# A helical minibinder against YtxJ, mutation by mutation

The starting design was an 83-residue helical minibinder that lay with its second and third helices against the bacillithiol system redox-active protein YtxJ.

Target sequence: MSDRVVRLTGLSALDEVIASSSERPVFVYKHSTVCPVSARAADQYHDFADDFADVDEDMDTDPSTPLFTQVMVIENRDLSNEIESRLGIRHESPQLLLLRDGKVTWHASHFSISGKSIKSALED

Starting binder sequence: NNEEEEKKEDKKTIKKGEKLIKKLEKAVKKGDKKEVERLLSKMGKLLDKEADVLLKFPKKLRKLKRKMEKAAEKILKKFPEYQ

Predicted starting complex, target first:
């Protein structure tokens, strides 16, 4: 897992993620260790997050710099279920959500999770 | 006994996964993107729901994952918008 990606494990972390989305874009990636499609999606997401960090050291202080997070669906099932309940996007595995101002403004699942689609969603 | 019946039911979960992969491969051949996405959703739900069962059979799970990875390669070739 990328050093750029913060693993979420508790319900209070979801409150912090939602609040942070009012200051910067926040990605929440739902990863399943038993779903074979998740490996490619994880590579795409982690590579995107790593490339973002490597572009410019000053980007870390930029308020528009995204926060990259991840939840492990099987290991943290209650958090995964709460994400679905509070954000209103039907669970898929794998699934990537983009939050702005406490709302999901974009999401993708399975093979729609790619560096290209993530970049496009962030630029909207 | 209960242990033997549990192992029989657990193996049915592996078979369900294999059947979904075969349906997925057929949908890919037809270019039916909606059916492909529907089957991916069903597969993900099965694997997440039955994770405890699947983890009991690491060799069978690895074989199922390999079959899914091969199906994934076909999906990526068939639908270039995913790349």
């Amino acid at each position: 897992m990328s050093d750029r990606v913060v693993r979420l494990t508790g319900l209070s972390a979801l409150d912090e993620v939602i609040a942070s989305s009012s200051e910067r874009p926040v990605f929440v990636y739902k990863h399943s260790t038993v779903c074979p499609v998740s490996a490619r999606a994880a590579d795409q997401y982690h590579d995107f997050a790593d490339d973002f960090a490597d572009v410019d050291e000053d980007m870390d202080t930029d308020p528009s710099t995204p926060l990259f997070t991840q939840v492990m669906v099987i290991e943290n099932r209650d958090l995964s279920n709460e994400i679905e309940s509070r954000l209103g996007i039907r669970h898929e595995s794998p699934q990537l959500l983009l939050l702005r101002d406490g709302k999901v403004t974009w999401h993708a699942s399975h093979f729609s999770i790619s560096g290209k689609s993530i970049k496009s969603a962030l630029e909207d | 006994n209960n242990e033997e019946e549990e192992k029989k039911e657990d193996k049915k979960t592996i078979k369900k996964g294999e059947k979904l992969i075969k349906k997925l491969e057929k949908a890919v051949k037809k270019g039916d993107k909606k059916e492909v996405e529907r089957l991916l959703s069903k597969m993900g739900k099965l694997l997440d729901k039955e994770a405890d069962v699947l983890l009991k059979f690491p060799k069978k799970l690895r074989k199922l994952k390999r079959k899914m990875e091969k199906a994934a390669e076909k999906i990526l070739k068939k639908f270039p918008e995913y790349q």

Nothing was tested in an assay, so all structures and effects on binding described here are model predictions.

On binder helix 2, L40 rested against target H110 and F111, while L47 and A51 covered target V34. Binder S41 hydrogen-bonded to target E92, and binder D48 to target S32, H91 and S93. On helix 3, K65 and M68 lay against target P36, while A72, I75 and L76 joined Y82, just beyond the helix, around target F111.

Each variant was built on and compared with the incumbent, the best design up to that point. Mutations always refer to the binder.

## Helix 2 and the target's loops

L40F/S41I/A72I was strongly disfavored by the calculation, which could not place the binder with confidence. L40 and A72 had both touched target F111, and S41 had hydrogen-bonded to target E92. Isoleucine cannot make that bond, and the larger side chains may have crowded F111, but the effects could not be separated.

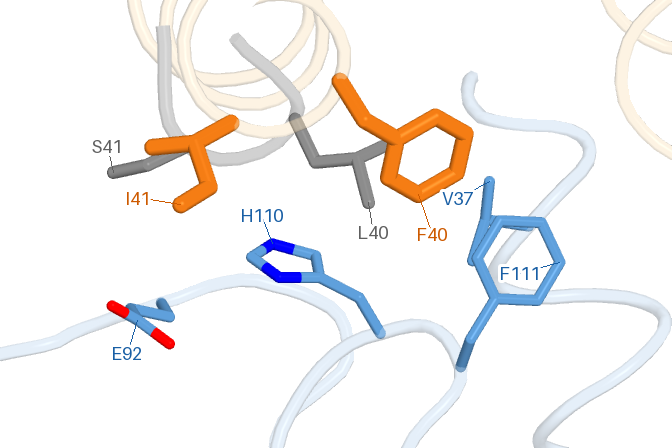
L40F and S41I near target V37, E92, H110 and F111, with old side chains gray, new ones orange and target residues blue. These views use one predicted model apiece and draw its polar contacts as dashes; the text counts only contacts that most of the models share.

E37I/L47Y also fared far worse and gave no reliable pose. Binder E37 had only grazed target H110, whereas L47 had sat against target V34 and C35. That makes the tyrosine the likelier suspect, since its rigid ring needs room that leucine does not.

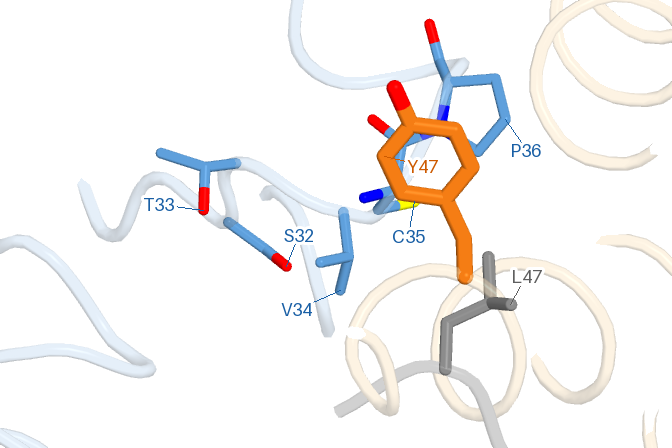
L47Y laid onto the earlier pose, beside target S32 through P36.

The calculation came down heavily against L40R/L47R, again without a dependable placement. The leucines had covered target H110 and F111 at one site and V34 and C35 at the other. Arginines would put charge against these largely nonpolar surfaces, which probably cost more than it returned.

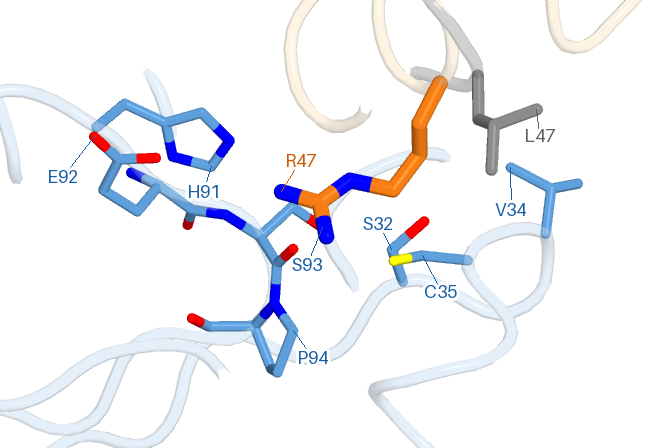
L47R laid onto the earlier pose, near target V34, C35 and H91 through P94.

## Helix 3 and the far end of helix 2

L76E/Q83N was favored by the calculation and became the incumbent. L76 had leaned on target R40 and F111. Glutamate kept both contacts and added a salt bridge to R40, a sensible match for a spot where an aromatic ring adjoins a positive charge. Binder residue 83 only exchanged a glancing contact with target K116 for one with R40, so the salt bridge is the more plausible explanation, though it was not isolated.

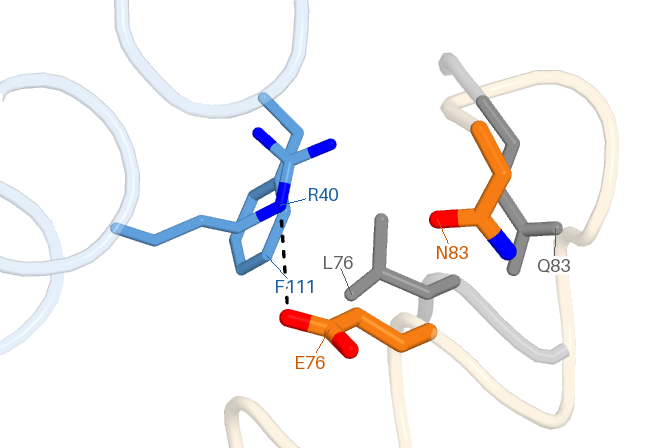
L76E and Q83N with target R40 and F111.

L55R/E69F/A72M was disfavored, and the binder adopted a different pose. R55, replacing a leucine that had brushed target V34, ended up near the like charge of target K116. F69 lost the glutamate's contact with target P36 and only skimmed E92, while M72 met target V37 and H110 instead of F111. With the whole binder displaced, this said little about any single mutation.

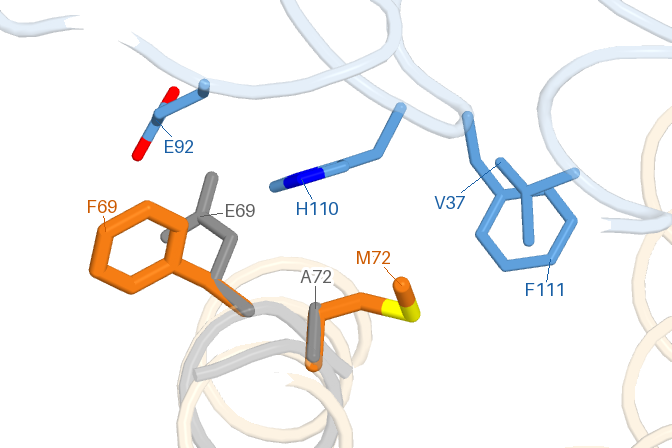
A72M and E69F near target V37, E92, H110 and F111, with the old binder laid onto the new pose.

L47F/D48S/Y82E was disfavored by a wide margin, and its pose was uncertain. D48 had hydrogen-bonded to target S32, H91 and S93 and lain against V73 and I74, a network that the shorter, neutral serine would struggle to maintain. The variant also removed the binder's Y82 ring from target F111 and enlarged the side chain facing target V34 and C35.

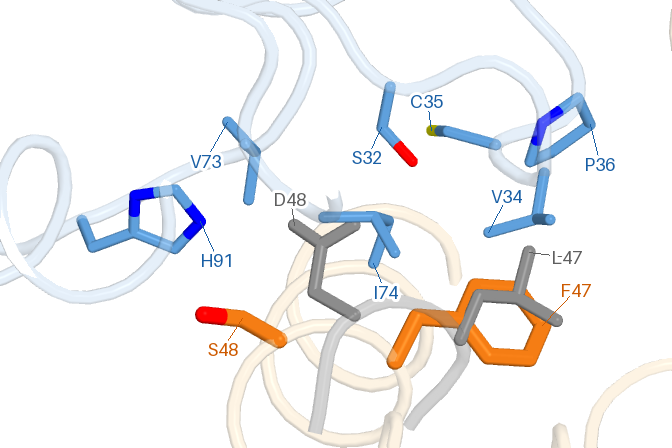
D48S and L47F among target S32, V34, C35, P36, V73, I74 and H91.

The calculation strongly disfavored K29A/L55R. Where L55 had just reached target V34, R55 made a hydrogen bond to target T33. Binder position 29, on helix 1, had no lasting target contact before or after. The contacts do not explain the decline.

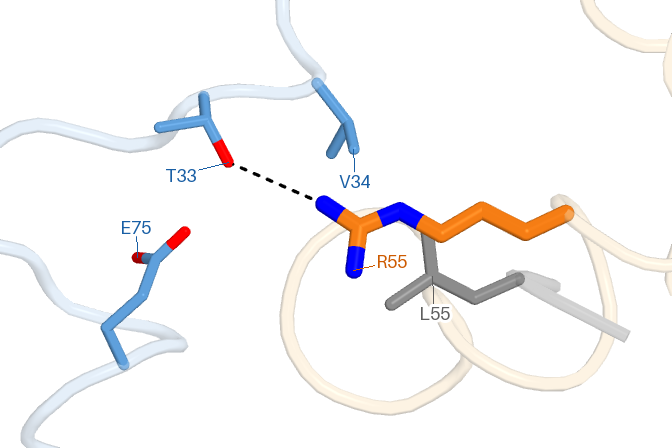
L55R beside target T33, V34 and E75.

L55R/A72M/E73D was strongly favored and took over as the incumbent. A72 had touched only target F111, but the long, flexible methionine reached P36, V37 and R40 as well, apparently filling space that alanine left empty. R55 hydrogen-bonded to target T33 and lay against V34, while binder position 73 stayed clear of the target. Elsewhere, binder A51 gained contact with target V34 as L47 lost it, and D48 gave up its bond to target H91. Both L55R and A72M had appeared in disfavored combinations, so the credit belongs to this set as a whole.

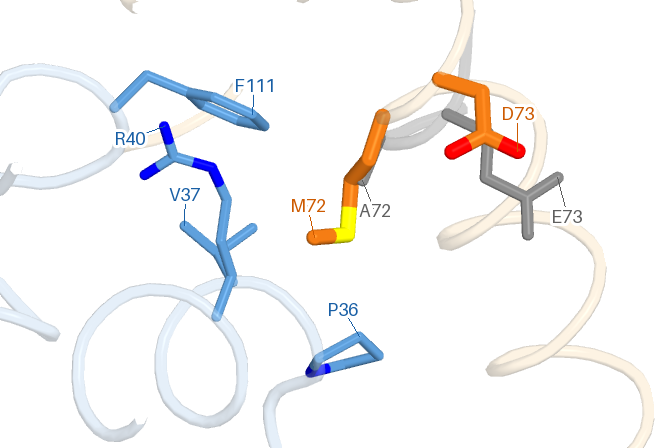
A72M and E73D with target P36, V37, R40 and F111.

S41T/K45W/M72L was heavily disfavored despite several new contacts. T41 kept the bond to target E92 and added packing. W45 replaced a lysine that had sat near the like-charged target R90, lying against that arginine and bonding to the backbone of H91. Binder D48 regained its bond to H91 but lost contact with target I74, and L72 kept target P36, V37 and F111 without reaching R40. Those losses may have mattered, although neither was tested separately.

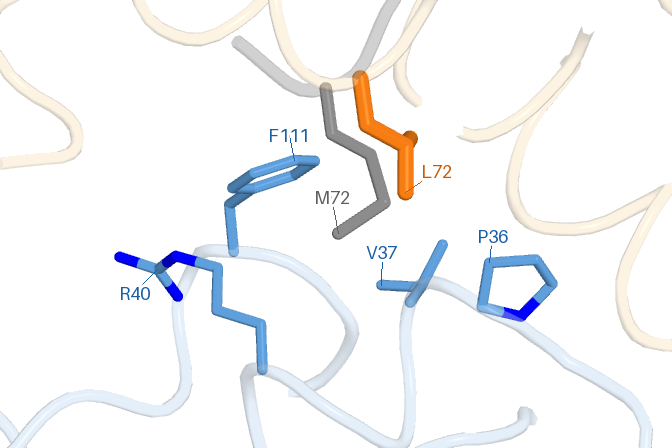
M72L against target P36, V37, R40 and F111.

## The middle of helix 2 and the face around target R40

For G44S/P58A, the calculation was sharply unfavorable and produced no trustworthy pose. G44 had only just touched target S93, and binder P58 had no persistent target contact. Glycine may allow a close approach that even serine obstructs, or losing the proline may have altered the start of helix 3.

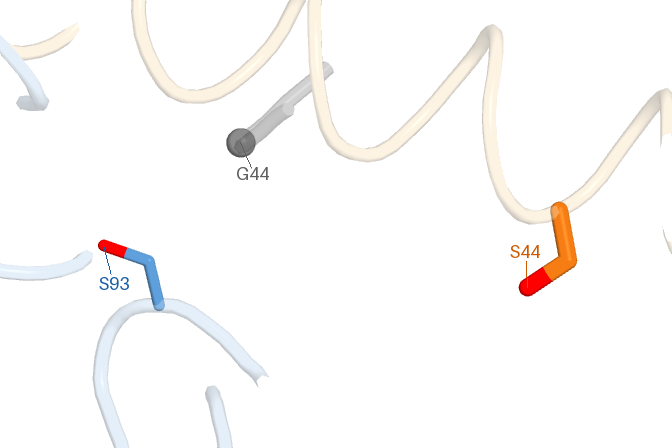
G44S laid onto the earlier pose, next to target S93.

L40I/G44K/E76K was likewise strongly disfavored, with the binder's position unresolved. E76 had formed a salt bridge with target R40, which lysine would be expected to repel. The variant also put a long side chain where glycine had faced target S93, and a β-branched one where leucine had met target H110 and F111.

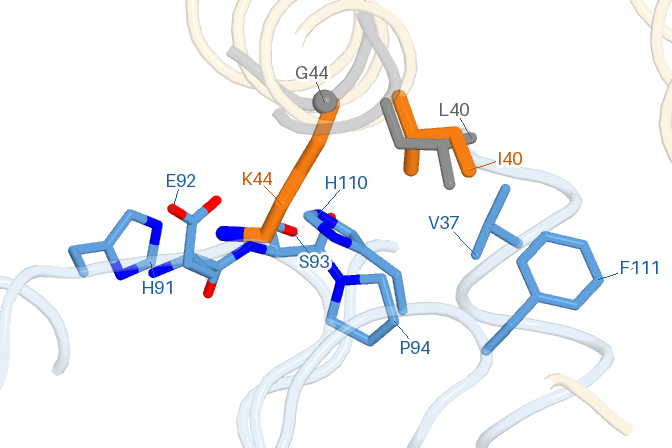
L40I and G44K laid onto the earlier pose, near target V37, H91 through P94, H110 and F111.

The calculation went firmly against K65Y/E69A/E76A, and the binder shifted. K65 had lain along target V34 and P36, whereas Y65 sat on target F111 and S112. The alanines kept neither E69's contact with target P36 nor E76's contacts with R40 and F111. Shortening both side chains may have removed what held helix 3 in register.

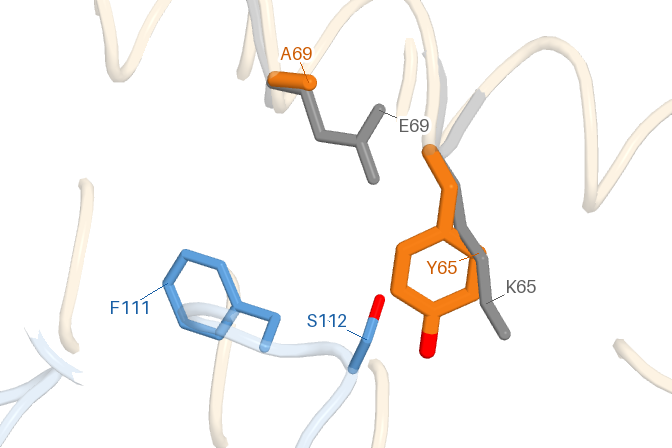
K65Y and E69A with target F111 and S112, the old binder laid onto the new pose.

L47Y/I75L was strongly disfavored as well. Y47 extended the leucine's contact with target C35 to V34 and P36, and L75 stayed on target F111 as isoleucine had. Binder M68 picked up target V37, but E69 and M72 lost target P36, and D48 lost target I74. The ring seems to have gained its contacts at its neighbors' expense, consistent with limited room at position 47.

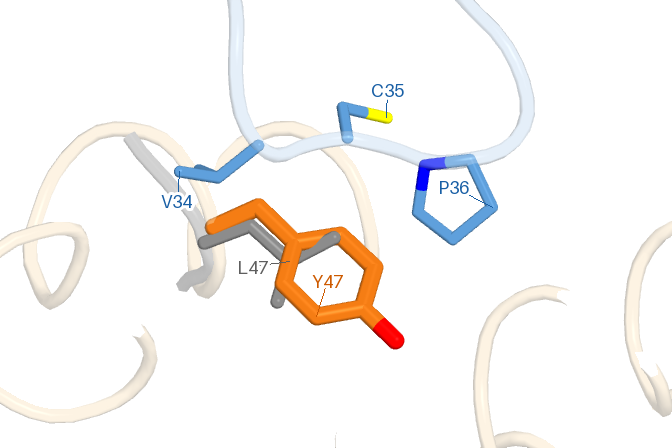
L47Y against target V34, C35 and P36.

G44F/E76L drew a strongly unfavorable result from the calculation, along with a changed pose. F44 settled on target V37, R40 and F111, away from the S93 that glycine had faced. L76 lacked the salt bridge to R40 and only grazed target H110. Leucine at 76 had been compatible with the original pose, which points toward the phenylalanine as the cause of the move.

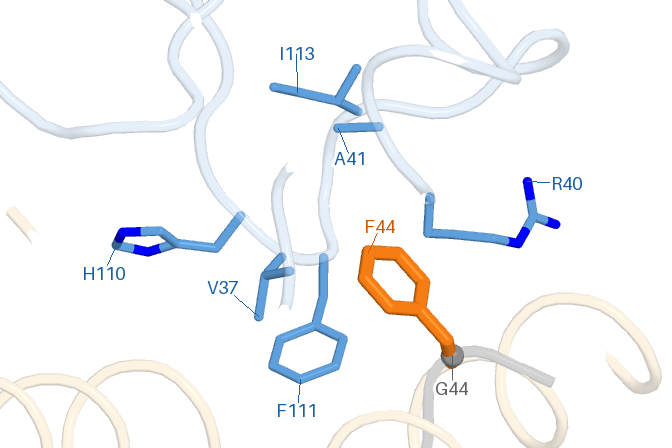
G44F near target V37, R40, H110 and F111, with the old binder laid onto the new pose.

G44T/E76Y, too, was heavily disfavored and sat differently. T44 met target R40 and F111 rather than S93, while Y76 traded the glutamate's R40 and F111 contacts for target H110 and a bond to the S93 backbone. The two positions had roughly swapped partners, again suggesting that the original arrangement had little space for a side chain at 44.

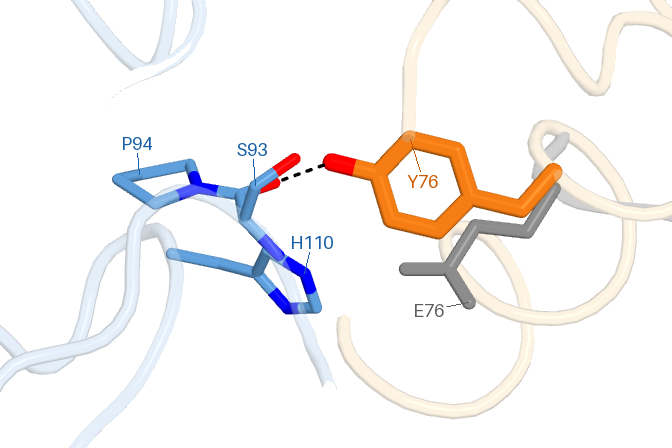
E76Y by target S93, P94 and H110, with the old binder laid onto the new pose.

The calculation disfavored K65Y/E69R/E76F by a large margin, and the pose changed here too. Y65 left target V34 and P36 for F111. R69 left P36 and formed a salt bridge with target E92, but beside the like charge of R90. F76 lay against target C35 and H110, with no pairing to R40. The new contacts apparently did not make up for those abandoned.

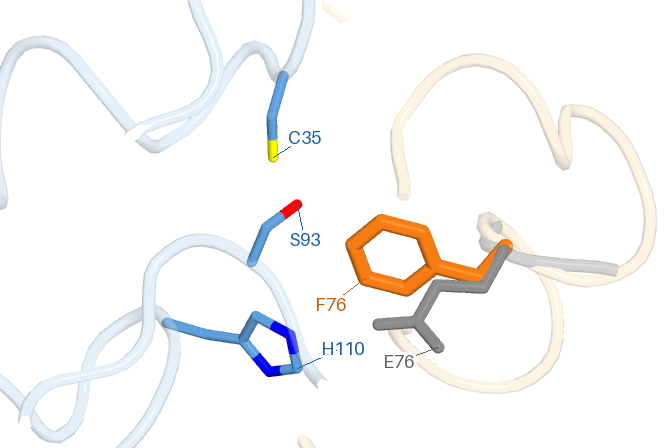
E76F near target C35, S93 and H110, with the old binder laid onto the new pose.

## Helix 1 and the contacts around target P36

E3Y/K19S was favored by the calculation and became the incumbent. Both positions lay on binder helix 1, and neither engaged the target steadily before or after. An effect on the binder's own fold is possible, but the contacts offer no explanation.

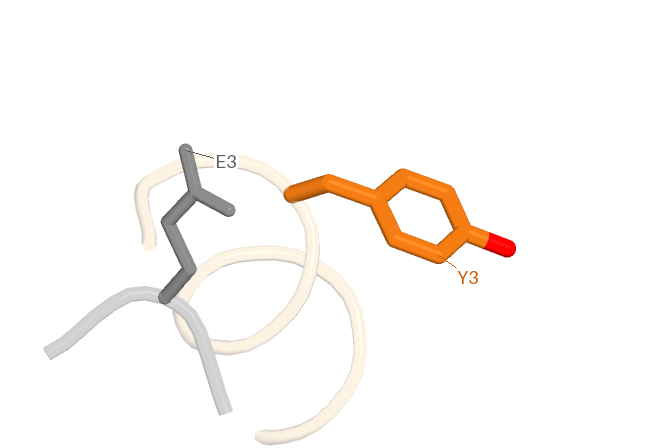
E3Y, with the old binder laid onto the new pose and no target residue close enough to draw.

K65R/M72D was strongly disfavored and left no convincing pose. K65 had rested on target V34 and P36, and M72 had spanned target P36, V37, R40 and F111. Arginine is a fairly conservative replacement, so the likelier problem was a short, charged aspartate on a mostly hydrophobic patch, even with R40 nearby.

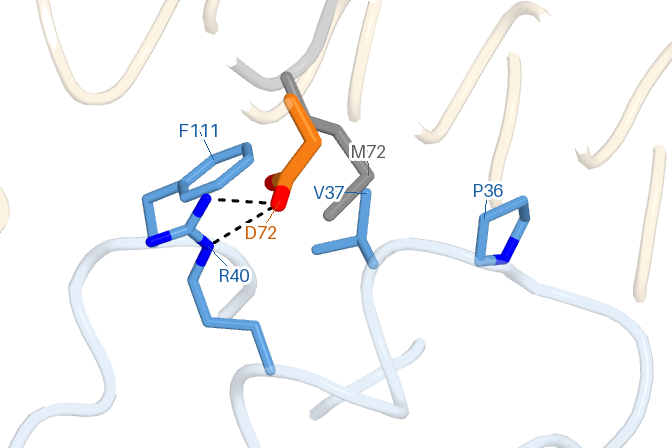
M72D with target P36, V37, R40 and F111.

## The interface YtxJ favors

The best design overall carried E3Y/K19S/L55R/A72M/E73D/L76E/Q83N. The calculation strongly favored it over the start and modelled its interface with confidence, including a salt bridge between binder R55 and target E75.

Final binder sequence: NNYEEEKKEDKKTIKKGESLIKKLEKAVKKGDKKEVERLLSKMGKLLDKEADVLRKFPKKLRKLKRKMEKAMDKIEKKFPEYN

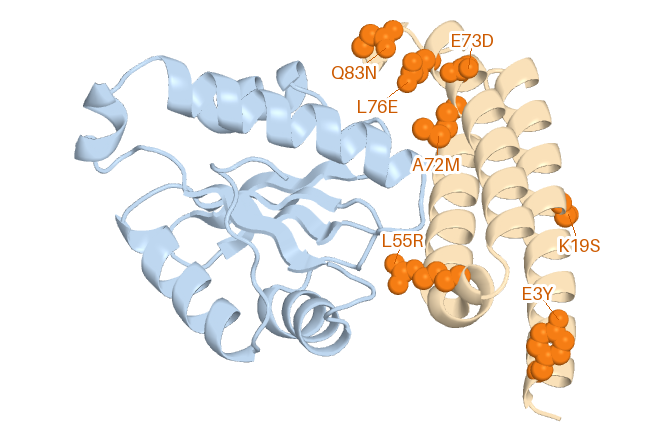
The final complex, with the target pale blue, the binder pale orange and side chains that differ from the start as orange spheres.

The predictions favor nonpolar coverage of the target patch formed by P36, V37 and F111. In the best design, a flexible methionine at binder position 72 spanned it, supported by L40, M68, I75 and Y82, with the aliphatic parts of K65 and E69 along target P36. A glutamate at 76 suited the adjoining target R40.

Along helix 2, the predictions favor modest side chains and well-placed polar groups: S41 for target E92, glycine at 44 facing target S93, leucine at 47 on target C35, and D48 bonding to target S32 and S93. A51 fitted against target V34 and I74, and R55 reached target T33 and E75, though arginine there was favored in only one combination.

Because mutations always came in groups, these preferences remain inferences. The predictions argue against any side chain at 44, aromatic rings at 47 or 65, charge at 40, 47 or 72, and giving up the acids at 48 and 76, especially where new contacts come at the price of existing ones around target P36, R40 and F111.